Designing a nanobody against a toxin from Aurantimonas sp. 22II-16-19i

The target is a toxin from Aurantimonas sp. 22II-16-19i, possibly one domain of it: MKIAWSDEKDAILKQQYGFGFDRVVVALSAERLLDERAHPNRVRYPHQYQWIVEIDGYAWVVPFVRRADGVFFKTMYPSRKATKHYLESRK

The starting nanobody, numbered sequentially rather than by an antibody scheme: DVQLQASGGGSVQAGGSLRLSCVASQNISGMLAVGWYRQVPGSQRERVALIASRRIRYAGSVEGRFTISRDNAKNSIYLQMNNLKPEDSAVYYCRAAGLLEYWGQGTQVTVSS

Here is the predicted structure of the unmutated complex.
Amino acid sequence: MKIAWSDEKDAILKQQYGFGFDRVVVALSAERLLDERAHPNRVRYPHQYQWIVEIDGYAWVVPFVRRADGVFFKTMYPSRKATKHYLESRK
Amino acid sequence: DVQLQASGGGSVQAGGSLRLSCVASQNISGMLAVGWYRQVPGSQRERVALIASRRIRYAGSVEGRFTISRDNAKNSIYLQMNNLKPEDSAVYYCRAAGLLEYWGQGTQVTVSS
């Protein structure tokens, strides 16, 4: 049972944001999953889903795919729109 | 391997109520998300309701009329459907998802005018 990602992408994310995919794993373990949704571009990404997770009070979008033995995170990015929608309306 | 068994569908007049049940063969308390989806012939399966961790989300078309709940002690997921409309007619599928995902076989809901 595995959560996986590209080490190259993770390094880019750490340089850009100061942290990477391991913070998503922490958020999931801490019951900070806000939503799971199909990727909005179903034509280009017909089998991708997105987890919306709370990290440090802000909502992050985490596109992923499921494999036979777990999930593969594609990327992560913070979202002002998701923060307003999921965190301001839920509190 | 988790197996999900959906039940509780049937025929009802508009304005009526139904309660769907989904029983898992194993403990689902560790699943990240559980939910109900529906599909009419010729269309894609659409999400109706989701519990993500401890948060609940509904499709806009059912909000205020449908209630999802989860009873981990009974390994069960429920969908209470009130004030049913003909547009709610579909096959309803339950889903339990963590790192893997599992689907129920579906239960037919038919709402007549």

All structures and binding outcomes here are computer predictions, not measurements.

Q: A mutant has asparagine in place of Arg55 in CDR2, plus serine in place of Gly98 and phenylalanine in place of Leu100 in CDR3. On the target, Arg55 touches Leu34 and forms a salt bridge with Glu54 near Arg90, Gly98 hydrogen-bonds through its backbone to Arg66, and Leu100 meets Met1 and Asp69. How does it compare with the start?

A: It ranks better and becomes the running best. Asn55 still touches target Leu34 and hydrogen-bonds to the backbone of target Leu33, which binder Ser53 now contacts. Ser98 keeps the backbone bond, and Phe100 lies against target Asp69 and Gly70. Removing a positive charge near target Arg90 may help, but no single swap can take the credit.

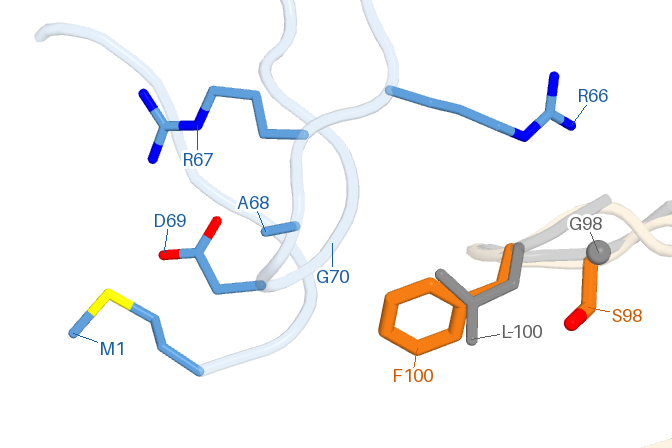
Phenylalanine in place of Leu100 and serine in place of Gly98 near target Arg66, Asp69 and Gly70, with old side chains gray, new ones orange and target residues blue. In every panel, a dashed line is a polar contact in that particular model; a bond that most other predictions lack is treated as absent in the text.

Q: What follows from tyrosine in place of Ala52, valine in place of Ser53 and tyrosine in place of Phe100? In CDR2, Ala52 rests on target Leu33 and Asp35, while Ser53 touches target Glu31 and Leu33 and bonds to the latter's backbone. Phe100 meets target Asp69 and Gly70.

A: The mutant ranks far worse, with no reliable placement on the target. Larger side chains may crowd CDR2, though the swaps are not separated here.

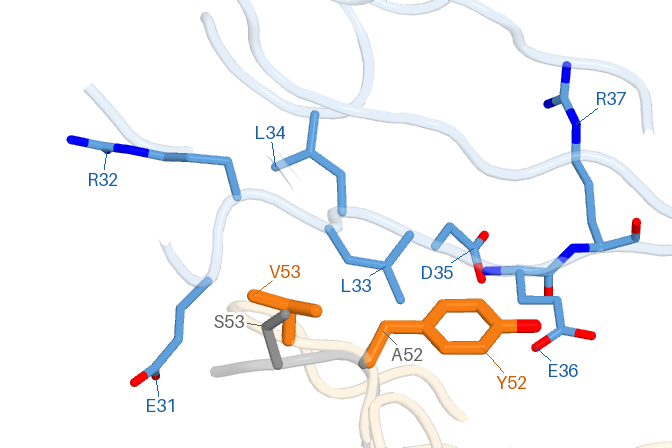
Tyrosine in place of Ala52 and valine in place of Ser53, overlaid on the earlier pose near target Glu31, Leu33 and Asp35.

Q: Ala33 in CDR1 only grazes target Glu36. How does histidine in place of Ala33 fare?

A: It is computed to be strongly unfavorable, and no dependable pose emerges. A rigid, polar ring may fit this space poorly.

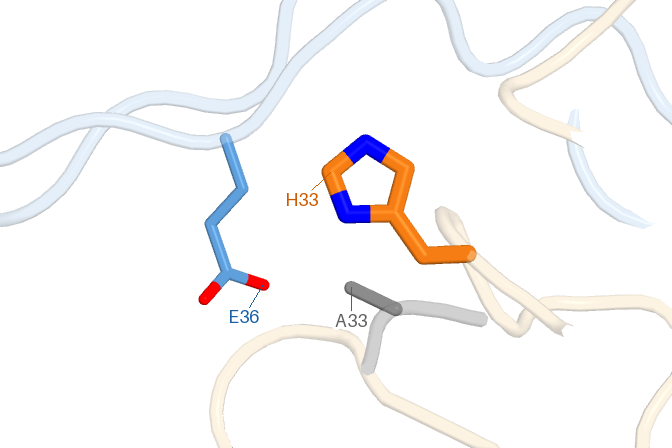
Histidine in place of Ala33, beside target Glu36.

Q: Leu32 in CDR1 sits against target Leu28 and Trp51. What does phenylalanine in place of Leu32 do?

A: This mutant ranks better and is carried forward. Phe32 touches the same residues, and its broad ring probably covers this hydrophobic patch more fully. Elsewhere, binder Asn55 gains a hydrogen bond to target Arg90, and binder Leu99 leaves target Lys2.

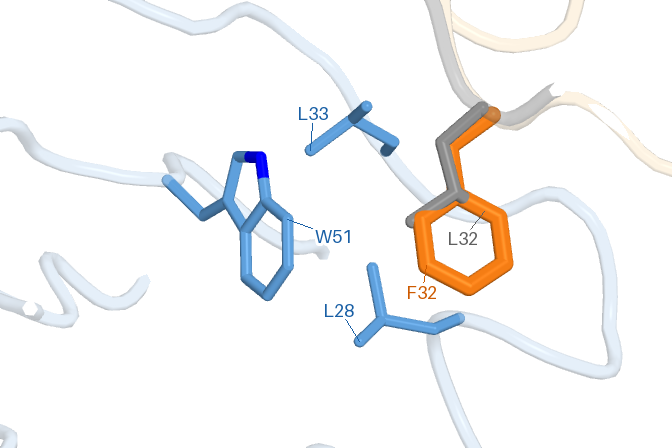
Phenylalanine in place of Leu32, with target Leu28, Leu33 and Trp51.

Q: Binder Asn55 touches target Leu34 and hydrogen-bonds to the target's Arg90 and Leu33 backbone. What happens with arginine in place of Asn55?

A: The result ranks far worse and cannot be placed with confidence. Lost hydrogen bonds and repulsion from target Arg90 could contribute. The starting design accommodates this arginine, however, so its cost seems to depend on the rest of the binder.

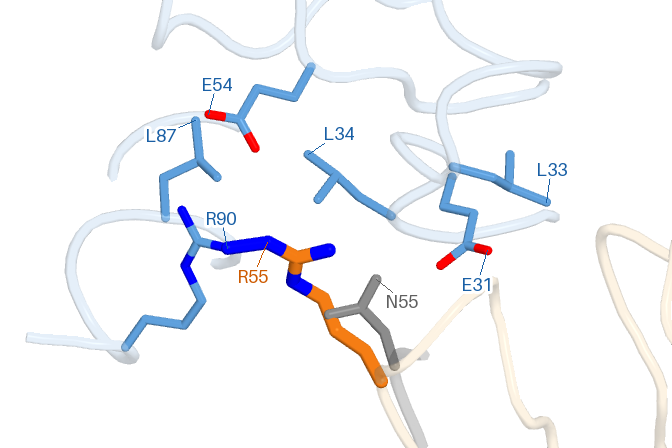
Arginine in place of Asn55, near target Leu33, Leu34, Glu54 and Arg90.

Q: Suppose arginine in place of Asn55 comes with histidine in place of Arg57, also in CDR2. Asn55 has the contacts just described, while Arg57 bonds to the backbone of target Leu34 and leans on target Tyr86. How does the pair rank?

A: Far worse than the running best, with no trustworthy pose. Arg55 alone is already costly in this setting, so little can be inferred about the histidine.

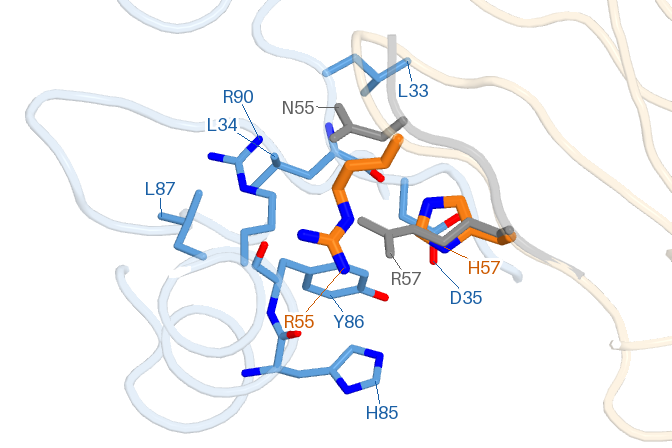
Arginine in place of Asn55 and histidine in place of Arg57, overlaid on the earlier pose near target Leu34, Tyr86 and Arg90.

Q: A mutant carries serine in place of Phe32, isoleucine in place of Ala52 and aspartate in place of Ser53. On the target, Phe32 covers Leu28 and Trp51, Ala52 touches Leu33, and Ser53 meets Glu31 and bonds to the Leu33 backbone. What is the outcome?

A: The combination is computed to be highly unfavorable, and its position on the target is uncertain. Plausible causes include lost hydrophobic contact, crowding at binder position 52 and a negative charge beside target Glu31.

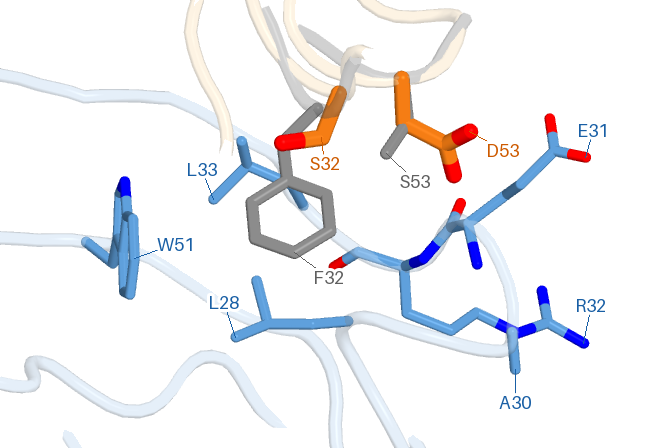
Aspartate in place of Ser53 and serine in place of Phe32, overlaid on the earlier pose near target Leu28, Glu31 and Trp51.

Q: What about serine in place of Asn55, the residue that touches target Leu34 and bonds to the target's Leu33 backbone and Arg90?

A: The ranking is essentially unchanged, and the running best keeps asparagine. Ser55 only brushes target Leu33 and Leu34. This suggests that the asparagine's hydrogen bonds are dispensable and a small polar residue suffices.

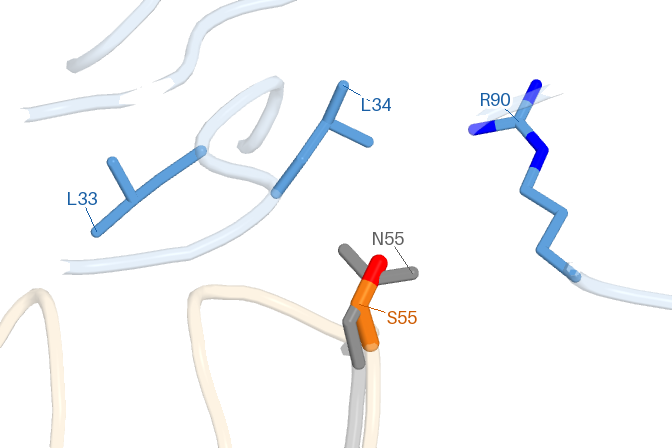
Serine in place of Asn55, with target Leu33, Leu34 and Arg90.

Q: Binder Phe32 contacts target Leu28 and Trp51, and binder Ala52 contacts target Leu33. How do leucine in place of Phe32 and threonine in place of Ala52 fare together?

A: They rank worse. Leu32 touches only target Trp51. Thr52 meets target Leu33 and Asp35 and bonds to the Leu33 backbone, but CDR2 rearranges: Asn55 loses its bond to that backbone, and Arg54 gains one while giving up a salt bridge with target Glu31 and nearing the like-charged target Arg32. Losing the phenylalanine may be enough to explain the decline, so threonine's share is unclear.

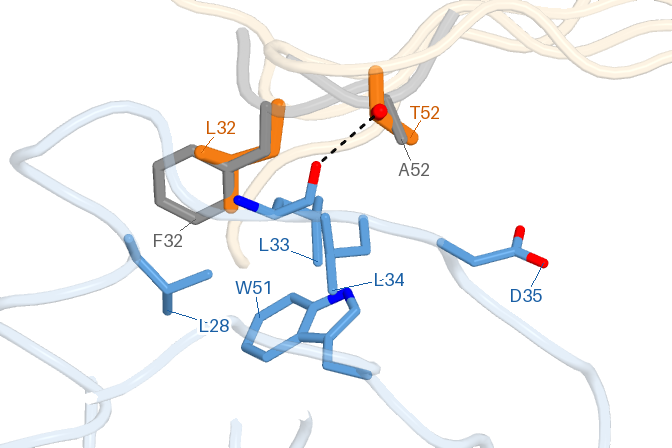
Threonine in place of Ala52 and leucine in place of Phe32, with target Leu28, Leu33, Asp35 and Trp51.

Q: In the running best, Phe100 lies against target Met1, Asp69 and Gly70. What is the effect of tyrosine in place of Phe100?

A: The swap is computed to be unfavorable. Tyr100 still touches target Asp69 and Gly70 and hydrogen-bonds to the backbones of target Met1 and Asp69, while binder Leu99 loses target Val71. The new bonds may not repay that loss and the cost of taking a hydroxyl out of water.

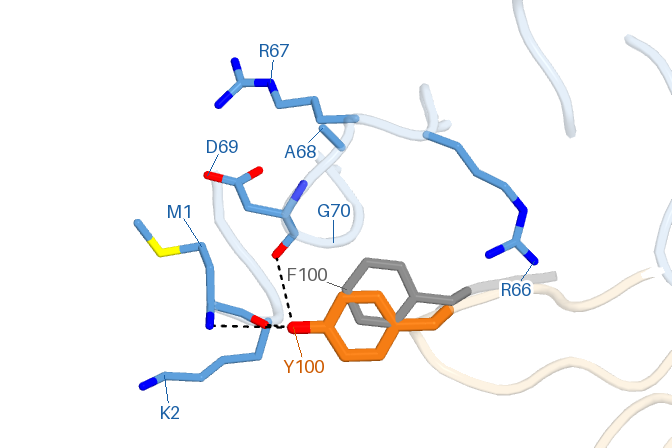
Tyrosine in place of Phe100, near target Met1, Asp69 and Gly70.

Q: Binder Ala33 scarcely reaches target Leu33 and Glu36, while binder Arg57 bonds to the target's Leu34 backbone and touches its Tyr86. What comes of leucine in place of Ala33 with histidine in place of Arg57?

A: The mutant ranks better, and both swaps join the running best. The binder's new Leu33 nestles against target Leu33, Glu36 and Trp51, and binder Phe32 also reaches target Leu33. His57 keeps the arginine's contacts and adds target Asp35. Leucine plausibly fills an underused space, although neither swap is tested alone.

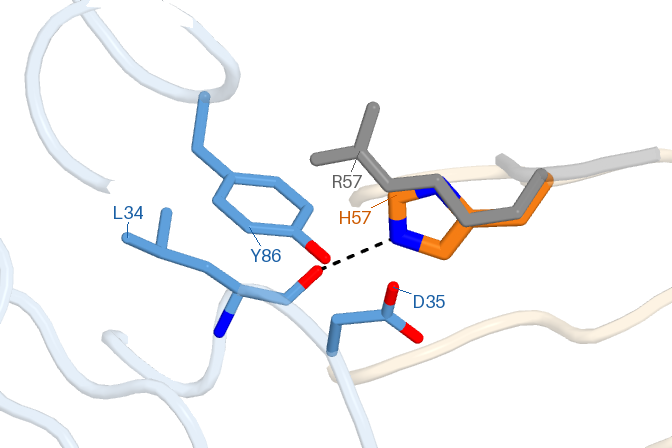
Histidine in place of Arg57, with target Leu34, Asp35 and Tyr86.

Q: Binder Asn55 now bonds to the target's Leu33 backbone and touches its Leu34, and binder Phe100 meets target Asp69 and Gly70. How does a mutant with arginine in place of Asn55 and leucine in place of Phe100 compare?

A: It ranks about level, so the running best stands. Arg55 touches target Leu34 and bonds to the backbone of target Tyr86, while Leu100 contacts only target Asp69. Arg55 is accommodated here and in the starting design, both with Leu100, but the contacts do not explain this dependence on context.

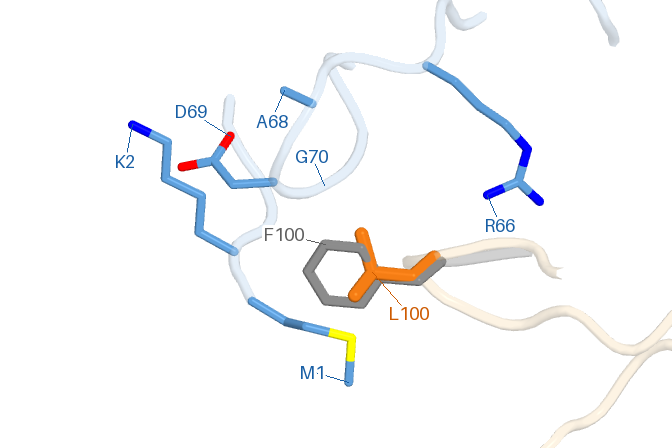
Leucine in place of Phe100, near target Asp69 and Gly70.

Q: Binder Ala52 sits against target Leu33 and Asp35. What does tyrosine in place of Ala52 do on its own?

A: It ranks far worse and yields no credible pose. CDR2 probably lies too close to the target here to admit a large ring.

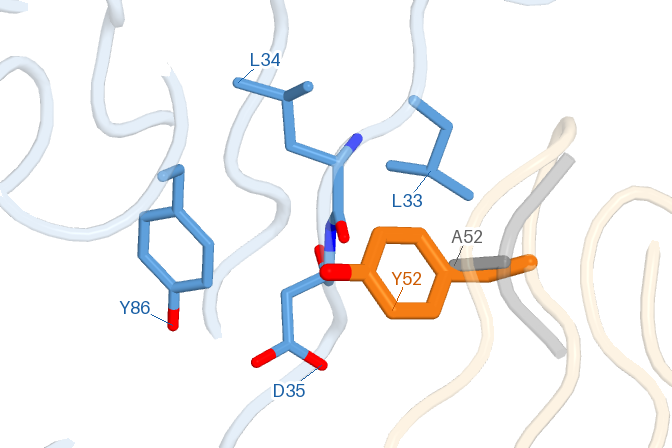
Tyrosine in place of Ala52, overlaid on the earlier pose near target Leu33, Leu34 and Asp35.

Q: Consider proline in place of Phe32, proline in place of Arg54 and methionine in place of Phe100. On the target, Phe32 covers Leu28, Leu33 and Trp51, Arg54 forms a salt bridge with Glu31, and Phe100 touches Asp69 and Gly70. How does this mutant fare?

A: It is computed to be very unfavorable, with no reliable arrangement of the complex. The prolines remove an aromatic surface and a charge and may distort CDR1 and CDR2, but the blame cannot be divided among the swaps.

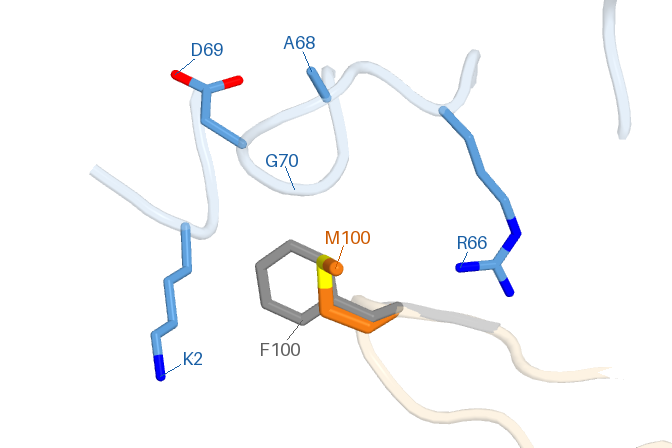
Methionine in place of Phe100, overlaid on the earlier pose near target Asp69 and Gly70.

Q: The binder's Leu33 contacts target Leu33, Glu36 and Trp51. What happens with phenylalanine in place of Leu33 in the binder?

A: The mutant ranks far worse. Phe33 keeps those contacts and adds target Asp35, but binder Ala52 and Ser53 no longer rest on target Leu33, and Ser53 also leaves target Glu31. The ring may wedge CDR2 away, consistent with the result for histidine here.

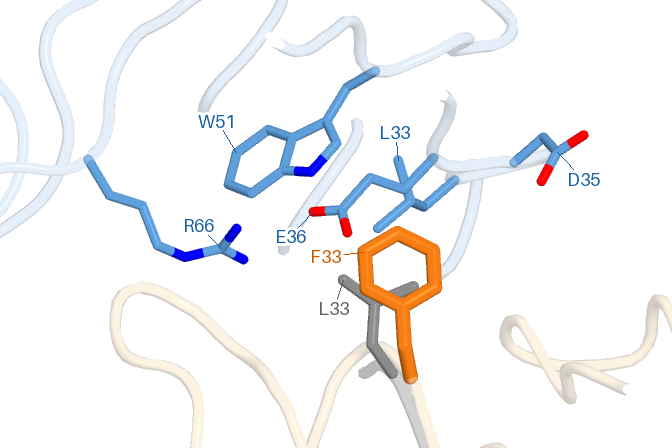
Phenylalanine in place of binder Leu33, with target Leu33, Asp35, Glu36 and Trp51.

Q: How does leucine in place of Asn55 rank, given that the asparagine bonds to the target's Leu33 backbone and touches its Leu34?

A: It ranks far worse, and the pose is unresolved. Since serine is tolerated without that bond, leucine's nonpolar bulk is the likelier problem.

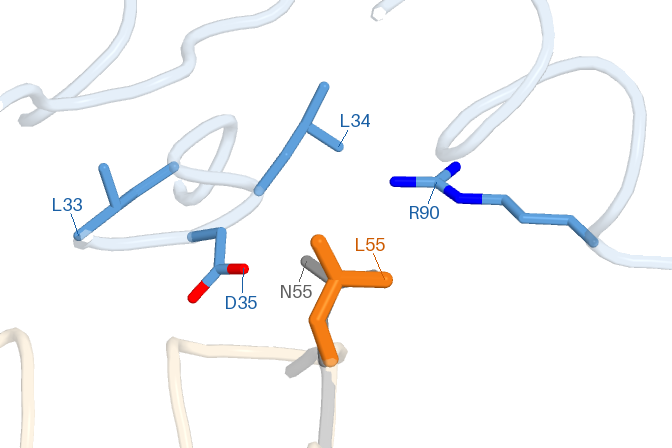
Leucine in place of Asn55, overlaid on the earlier pose near target Leu33, Leu34 and Arg90.

Q: A mutant has tyrosine in place of Phe32, glycine in place of Arg54 and arginine in place of His57. On the target, Phe32 covers Leu28, Leu33 and Trp51, Arg54 pairs with Glu31, and His57 touches Asp35 and Tyr86 and bonds to the Leu34 backbone. What results?

A: These swaps together are computed to be strongly unfavorable. Tyr32 loses target Leu33, Gly54 makes no lasting contact, and Arg57 retains only target Tyr86. Binder Leu33 also parts from target Trp51, and binder Ser53 from target Leu33. The lost salt bridge and a more flexible CDR2 may contribute, though no swap is isolated.

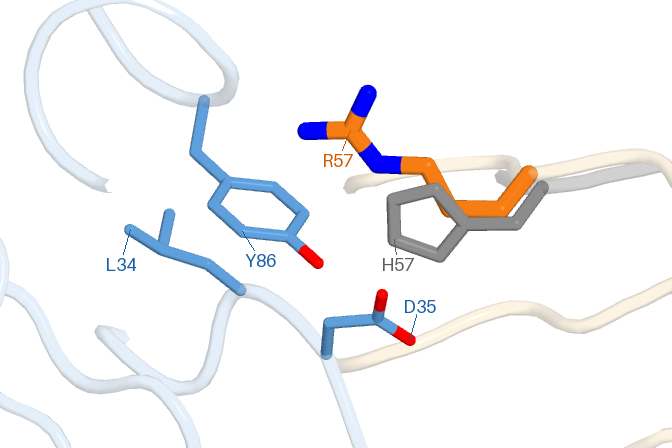
Arginine in place of His57, with target Leu34, Asp35 and Tyr86.

The overall best design carries Phe32, Leu33, Asn55, His57, Ser98 and Phe100. It ranks far better than the start, and its interface is predicted with confidence: DVQLQASGGGSVQAGGSLRLSCVASQNISGMFLVGWYRQVPGSQRERVALIASRNIHYAGSVEGRFTISRDNAKNSIYLQMNNLKPEDSAVYYCRAASLFEYWGQGTQVTVSS

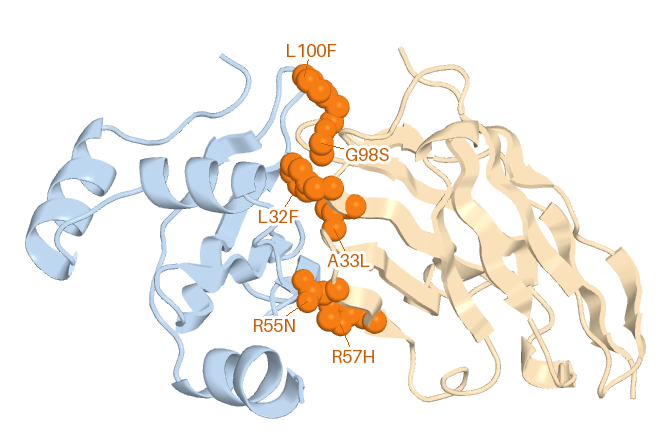
The whole final complex, with the target pale blue, the binder pale orange and side chains that differ from the start as orange spheres.

The predictions favor a binder that covers the target's hydrophobic Leu28, Leu33 and Trp51 with CDR1, using phenylalanine at position 32 and leucine at 33. They also favor a CDR2 lying close along target Glu31 to Asp35, with a small alanine at 52, serine at 53 bonding to the backbone, arginine at 54 pairing with target Glu31, and a small polar asparagine or serine at 55. Histidine at 57 fits against target Asp35 and Tyr86, though its gain is seen only together with leucine at 33.

In CDR3, Ser98 and Leu99 bond through their backbones to target Arg66, Leu99 touches target Lys2 and Ile3, and phenylalanine suits position 100 better than tyrosine. Framework Arg47 and CDR3 Arg95 form salt bridges with target Asp35 and Glu36 respectively, but neither is varied.

The predictions disfavor rings at binder position 33, a bulky residue at 52, and leucine at 55, where arginine is also risky. Added contacts are a poor guide on their own, since a larger side chain can gain some while costing its neighbors theirs.